# Reading a minibinder's interface with ribonuclease VapC

The target is the bacterial ribonuclease VapC.

Target sequence: MILLDTNVLSALMRREADPVVVAWLDAQPPESIWTTAITVFEIRFGLEILAKGRKRKALEEAFASALAEDFDGRILAFDQAAADAAATIAARQREAGRTVEIRDVQIAGIAVARKATVTTRNTRHFAGTGITLIDPWAG

Starting minibinder sequence: MKIVHIRYRRDGENFVVRFTLDKDNKLTIYEFDEDDDGKLTLISSSSRTFKQFGTLMLLGELINVSEALEDDPDVSDIDYEFREIR

In silico complex, binder last:
């Protein structure tokens, strides 16, 4: 179970999807690739702030189709187990004197609760959490 | 099969960009000139097949073409249509 963070997912949505990330993705079993409700929130928020109209509708429909067909509904919720893990991670980050980024802590909590690997370019954001990290660009 | 059209006007002429994504993750982008009678003449096309996540790649191309058109001061009357044929 490998979670794409928002930055990795965004790299796949650029005008020529980042070839390093595409090559990494192509090497993974499709059933192993998940996203989170945290990332869905971030992308949906970006769409919600667009003016109402046919552009926003087309982007909304394309994103909904990607979730349904590319991910096949493999979207992990931020449930109670994830919240409990996230609270522990946040407390430890604060005790270590680190700035707590709520989205990163929430994704890390999901990963701990589900024993999942997180993909990220920003491995420093997850330092000290004990979760397995992959940087697709580090290959 | 997914189909997206972006229609726009540049320098008094009408154009259509068509995106298609088939069941095999083959993404094709067509560019057409549209005359006053609605007749389309193909200017160019390109395609790429993805191993997986083709719908996400379609979304990325749609965003990029949309932003390029919106940033072009000679472009007006941009309109969008998304449909899915099962």
């Amino acid at each position: 179970m490998i979670l794409l963070d928002t930055n990795v997912l965004s790299a796949l949505m650029r005008r020529e999807a980042d070839p390093v990330v595409v090559a990494w993705l192509d090497a993974q079993p499709p059933e192993s690739i998940w996203t989170t409700a945290i990332t869905v929130f971030e992308i949906r928020f970006g769409l919600e702030i667009l003016a109402k109209g046919r552009k926003r509708k087309a982007l909304e429909e394309a994103f909904a189709s990607a979730l349904a067909e590319d991910f096949d509904g493999r979207i992990l919720a931020f449930d109670q187990a994830a919240a409990d893990a996230a609270a522990t991670i946040a407390a430890r980050q604060r005790e270590a004197g680190r700035t707590v980024e709520i989205r990163d802590v929430q994704i890390a909590g999901i990963a701990v609760a589900r024993k999942a690997t997180v993909t990220t370019r920003n491995t420093r954001h997850f330092a000290g959490t004990g979760i397995t990290l992959i940087d697709p660009w580090a290959g | 099969m997914k189909i997206v059209h972006i229609r726009y006007r540049r320098d008094g002429e009408n154009f259509v960009v068509r995106f298609t994504l088939d069941k095999d993750n083959k993404l094709t982008i067509y560019e057409f000139d549209e005359d006053d009678d609605g007749k389309l003449t193909l200017i160019s096309s390109s395609s790429r097949t993805f191993k997986q996540f083709g719908t996400l790649m379609l979304l990325g191309e749609l965003i990029n073409v949309s932003e390029a058109l919106e940033d072009d001061p000679d472009v007006s009357d941009i309109d969008y249509e998304f449909r899915e044929i099962r």

All structures and binding effects described here are computed predictions, not measurements.

## The start of the binder helix

The first mutant, T55N, outperforms the starting design in silico. At the start of the binder's helix, Thr55 rests against target Ser65 and Ala66 and hydrogen-bonds through its backbone to target Asp70. Asparagine keeps these contacts and adds side-chain hydrogen bonds to target Glu69 and Asp70, so its amide probably suits this acidic patch better. This mutant becomes the template, the running best on which further mutations are made and judged.

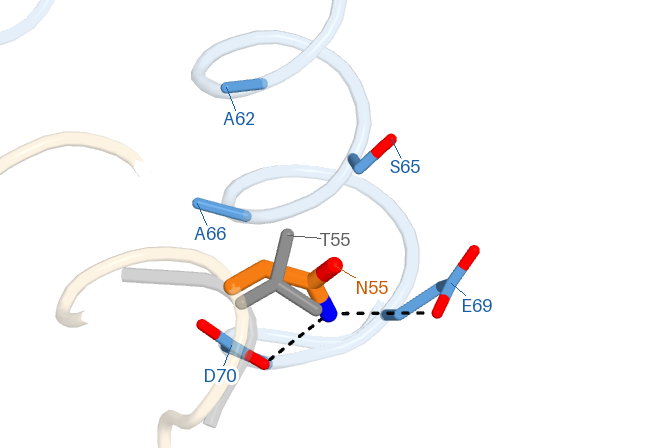
T55N with target Ser65, Ala66, Glu69 and Asp70, showing the old side chain in gray, the new in orange and target residues in blue. Here and below, any dashes link polar atoms that lie close in one sampled model; the description keeps to bonds found in a majority of the models.

## Around target Arg54 and Lys55

D33E+K39T+Y80F is predicted to be neutral and is not kept. Binder positions 33 and 39 have no stable target contact before or after. On strand 5, Phe80 lies against target Arg54 and Lys55 as tyrosine does, gaining Ala58 but lacking the backbone hydrogen bond to Arg54. The tyrosine hydroxyl appears dispensable.

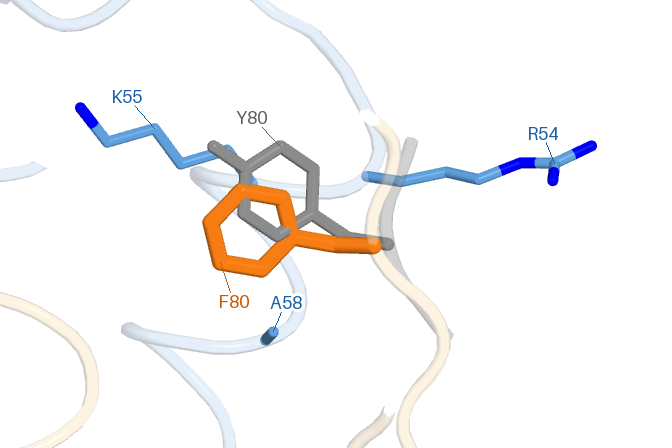
Y80F beside target Arg54, Lys55 and Ala58.

With K51L+L62Q+E70R, predicted affinity decreases sharply. Binder loop position 51 still touches target Asp26, and helix position 62 still touches target Leu59, though now with a polar side chain. Binder Glu70, however, trades its salt bridge to target Lys55 for a like-charge encounter. Repulsion is a plausible cause, but the three effects cannot be separated.

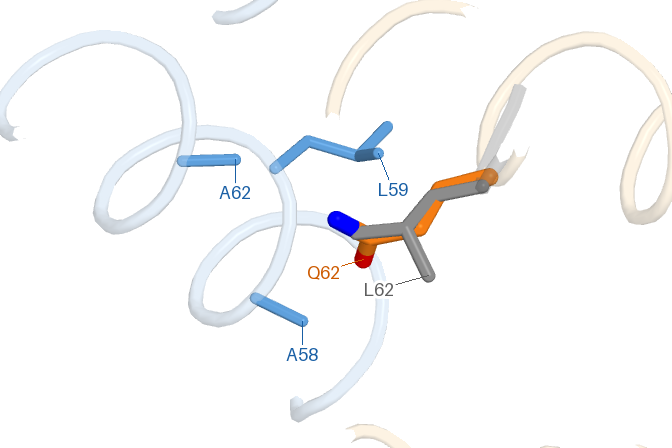
L62Q near target Ala58, Leu59 and Ala62.

Y80Q comes out behind in the prediction. Glutamine retains the backbone hydrogen bond to target Arg54 and the contact with Lys55, but no longer packs against Arg54. Binder Ser66 also loses its hydrogen bond to target Lys55. Since phenylalanine is tolerated, an aromatic ring lying along these long side chains seems to be what matters.

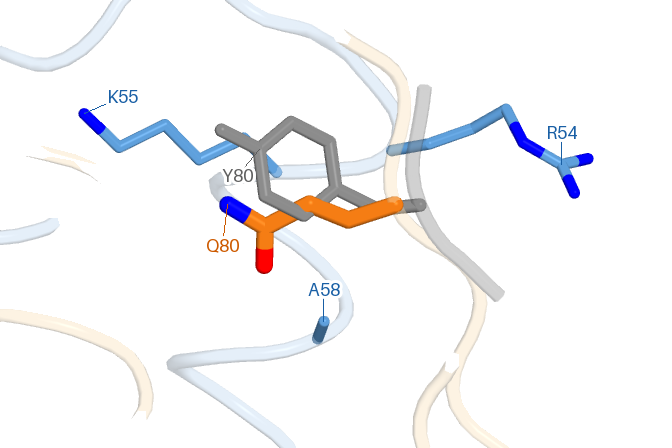
Y80Q with target Arg54, Lys55 and Ala58.

## The binder helix's contact face

G60Q leaves predicted affinity about the same, and the template stands. Binder Gly60 only grazes target Met13, whereas glutamine reaches target Leu12 and Ala17 and hydrogen-bonds to the Arg14 backbone. Elsewhere, contacts with target Asp26 are gained and others with Met13 and Pro30 are lost, so the changes may offset one another.

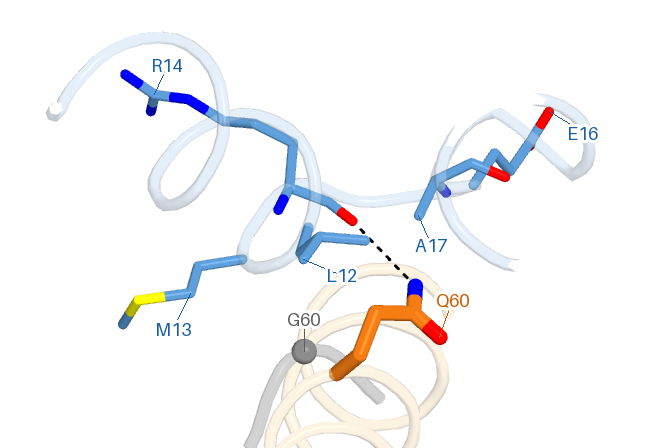
G60Q among target Leu12, Met13, Arg14 and Ala17.

N55L+L59K+D79K is predicted to be strongly deleterious. Binder Leu55 cannot make asparagine's side-chain hydrogen bonds. Binder Leu59 normally sits among target Met13, Leu59, Ala62 and Phe63, a hydrophobic patch where lysine's charge is probably costly to bury. On strand 5, D79K removes a salt bridge to target Arg54. Any of these could contribute.

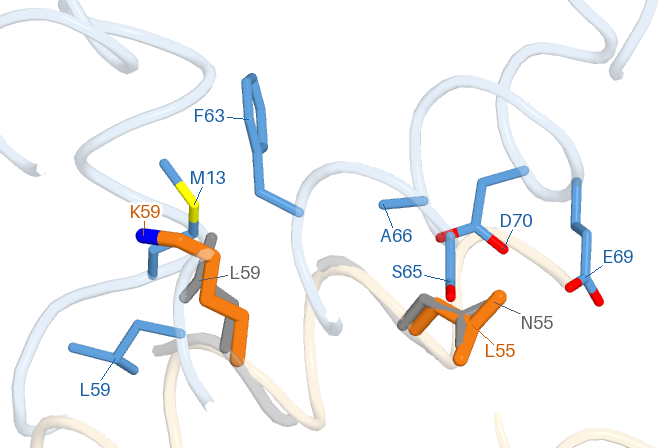
N55L+L59K with target Met13, Leu59, Phe63, Glu69 and Asp70.

K51T+N55R+E81Y underperforms the template by a wide margin in silico. Each new side chain finds a polar partner: Thr51 hydrogen-bonds to target Asp26, Tyr81 does so to target Arg54, and Arg55 forms a salt bridge with target Glu69. Yet the side-chain hydrogen bonds of binder Asn55 disappear, as does Tyr80's backbone bond to target Arg54. Charge complementarity may be a poor substitute for asparagine's fit, although N55R is not tested alone.

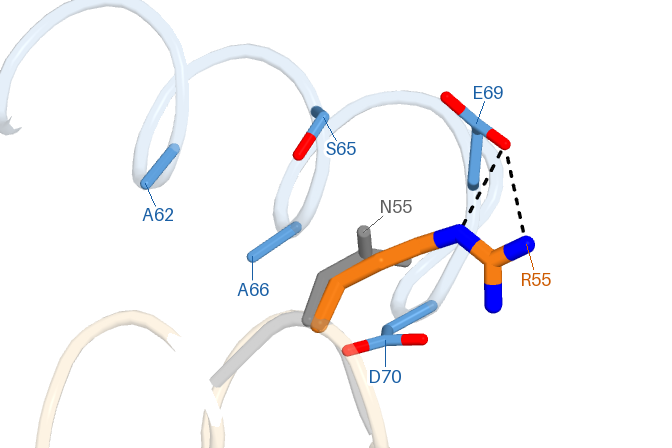
N55R beside target Ser65, Ala66, Glu69 and Asp70.

N55L+L56H+L59E is expected to reduce affinity greatly. Binder position 55 again loses its side-chain hydrogen bonds. His56 gains a hydrogen bond to target Asp70 but gives up leucine's contact with target Leu12, while Glu59 loses touch with target Met13 and Leu59. Polar groups pay a price for leaving water, and this largely nonpolar surface probably offers too little in return.

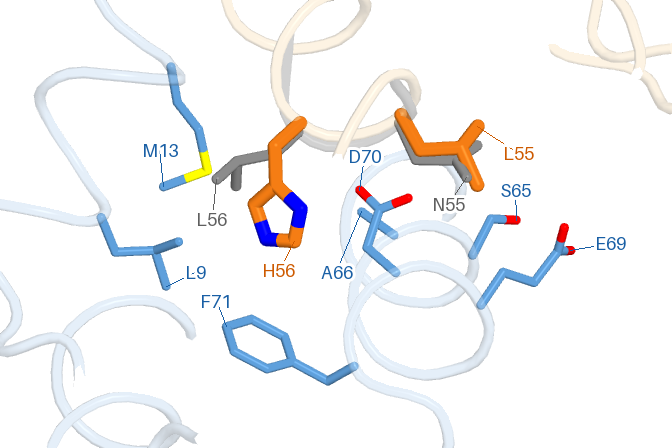
N55L+L56H with target Leu9, Met13, Glu69, Asp70 and Phe71.

## Strand 4 and the adjoining loop

F50Y ties with the template in the prediction and is not adopted. Binder Phe50, on strand 4, leans against target Val22, whereas tyrosine hardly reaches it. That contact seems to contribute little.

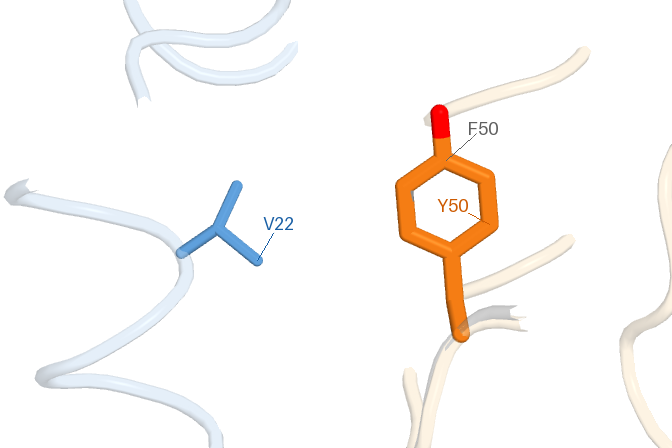
F50Y next to target Val22.

K51N is predicted to be neutral, so lysine stays. In the binder loop, asparagine maintains the packing against target Asp26 and adds hydrogen bonds to it, while neighboring Gln52 loses contact with target Pro30. The new bonds may merely replace bonds to water.

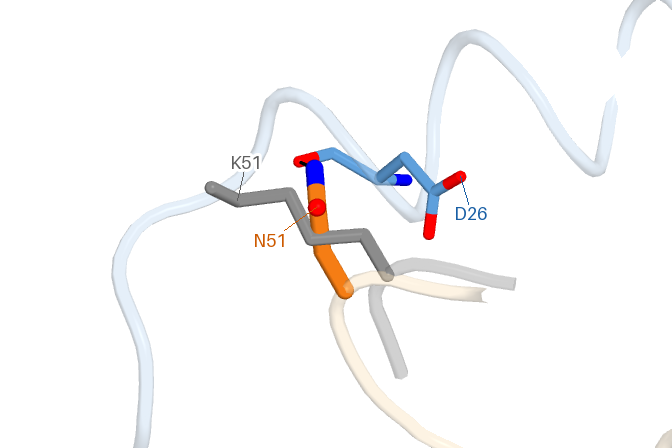
K51N next to target Asp26.

F53R+L56N+Y80E falls far behind in the prediction. The mutant cannot be placed reliably on the target, so only the old contacts can guide us. In the template, loop residue Phe53 nestles among target Leu25, Ile33, Asp70 and Phe71, and Leu56 meets target Leu9, Leu12, Met13 and Ala66. Making both polar while removing the Tyr80 ring probably strips away much of the binder's hydrophobic anchoring.

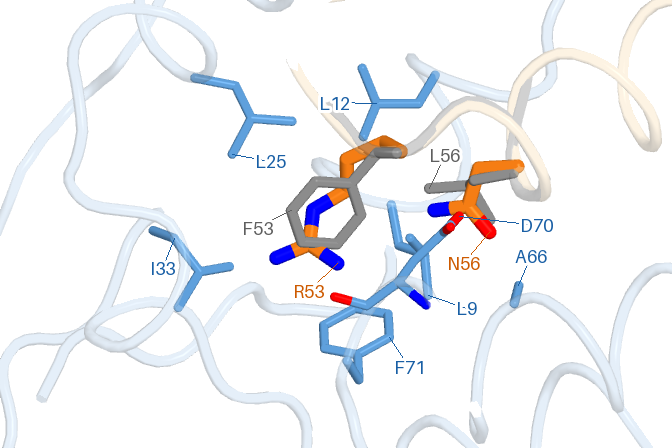
F53R+L56N with target Leu9, Leu12, Leu25, Ile33 and Phe71.

## Strand 5 together with the loop

R7S+I29T+F82Y makes no appreciable difference in silico and is set aside. Binder positions 7 and 29 make no lasting target contact in either form. On strand 5, Tyr82 touches target Ala58 and Glu61 just as phenylalanine does, with no hydrogen bond to the target. Binder Gln52 simply exchanges its target backbone partners, Leu25 and Gln28, for Pro30 and Asp70.

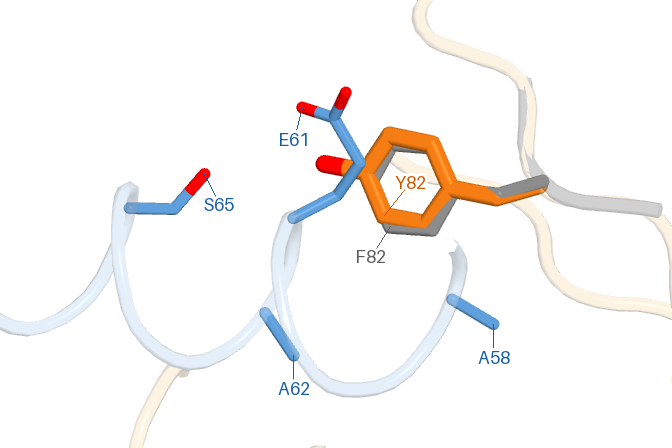
F82Y with target Ala58, Glu61, Ala62 and Ser65.

For F50Y+Q52G+F82Y, predicted affinity increases, and all three mutations join T55N in the template. This time binder Tyr82 also reaches target Ala62 and hydrogen-bonds to Ser65. Gly52 gives up glutamine's hydrogen bonds, but its surroundings rearrange. Binder position 50 shifts from target Val22 to Asp26, which also gains a salt bridge from binder Arg48 and a backbone hydrogen bond from Lys51. Binder Phe53 picks up target Pro30.

Glycine's flexibility may let the loop settle differently. Both tyrosines appear earlier in neutral mutants, which suggests a role for Q52G or for the combination, but no mutant isolates the glycine.

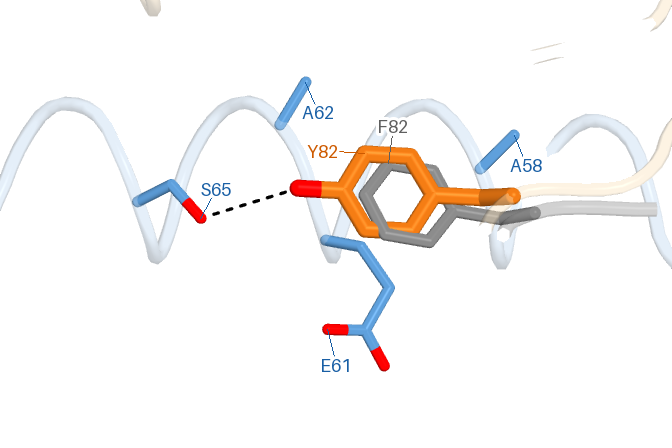
F82Y beside target Ala58, Glu61, Ala62 and Ser65.

F53Y+L59R+Y82T underperforms the new template severely in silico. Binder Tyr53 and Arg59 keep their predecessors' packing partners and add hydrogen bonds to the backbones of target Pro30 and Leu59, respectively. The smaller Thr82 retains only target Glu61. Burying a charge and a hydroxyl, losing the ring at 82, or both may outweigh the added bonds.

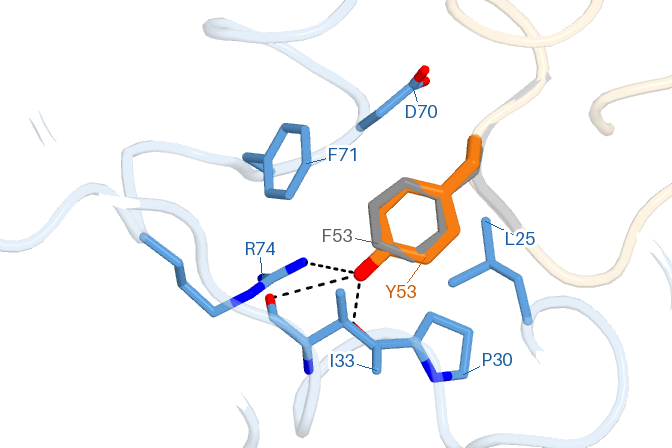
F53Y among target Leu25, Pro30, Ile33, Asp70 and Phe71.

## The middle of the helix and the end of strand 5

I63Y is expected to leave affinity essentially unchanged and is not carried forward. Either side chain at this binder helix position touches target Met13, Arg14 and Leu59. The larger ring seems to fit without finding new partners, and binder Leu56 loses its contact with target Met13.

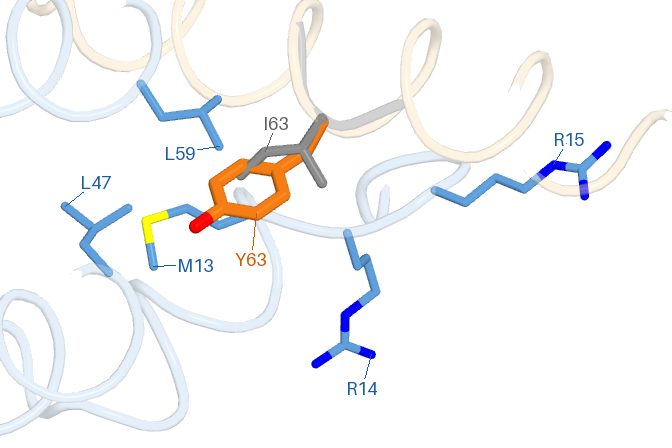
I63Y with target Met13, Arg14 and Leu59.

E84A comes out level in the prediction, leaving the template as it is. Alanine removes a binder negative charge close to target Glu69 and makes no persistent contact itself, while binder Lys2 slips off target Ser65. The contacts do not clearly explain why relieving the apparent repulsion brings no gain.

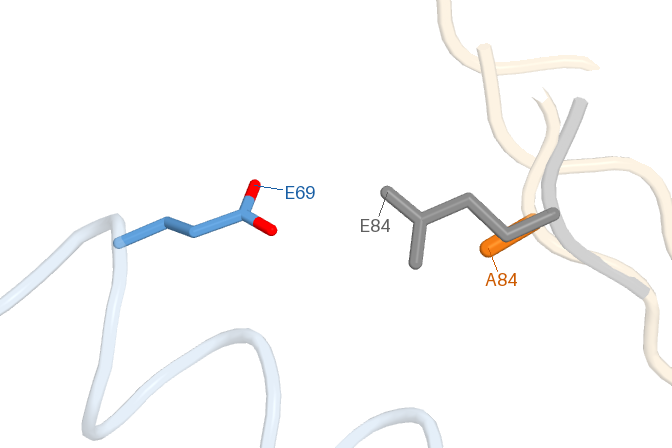
E84A near target Glu69.

## What VapC wants from a binder

The best design overall is T55N+F50Y+Q52G+F82Y. It far outperforms the starting design in silico, and its interface is modelled with confidence.

Final sequence: MKIVHIRYRRDGENFVVRFTLDKDNKLTIYEFDEDDDGKLTLISSSSRTYKGFGNLMLLGELINVSEALEDDPDVSDIDYEYREIR

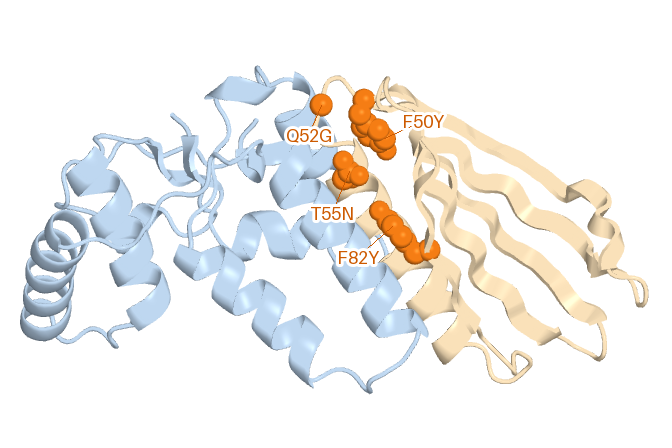
The final complex, with the target in pale blue, the binder in pale orange and side chains that differ from the start as orange spheres.

The predictions favor a hydrophobic center: binder Phe53 against target Leu25, Ile33 and Phe71, binder Leu56 against target Leu9, Leu12 and Met13, and binder Leu59 against target Met13, Leu59 and Phe63. That evidence comes from combined mutations. Single mutations support asparagine at binder position 55, hydrogen-bonding to target Glu69 and Asp70, and a ring over glutamine at 80, beside target Arg54 and Lys55. Binder Tyr50, Gly52 and Tyr82 are favored as a set.

Around this center, the preferred model pairs opposite charges, including binder Glu70 with target Lys55, binder Asp79 with target Arg54, and binder Arg48 with target Asp26. The predictions argue against reversing the acidic charges at 70 and 79, replacing Asn55 with leucine or arginine, or placing polar side chains in the hydrophobic center, even when they offer an extra hydrogen bond.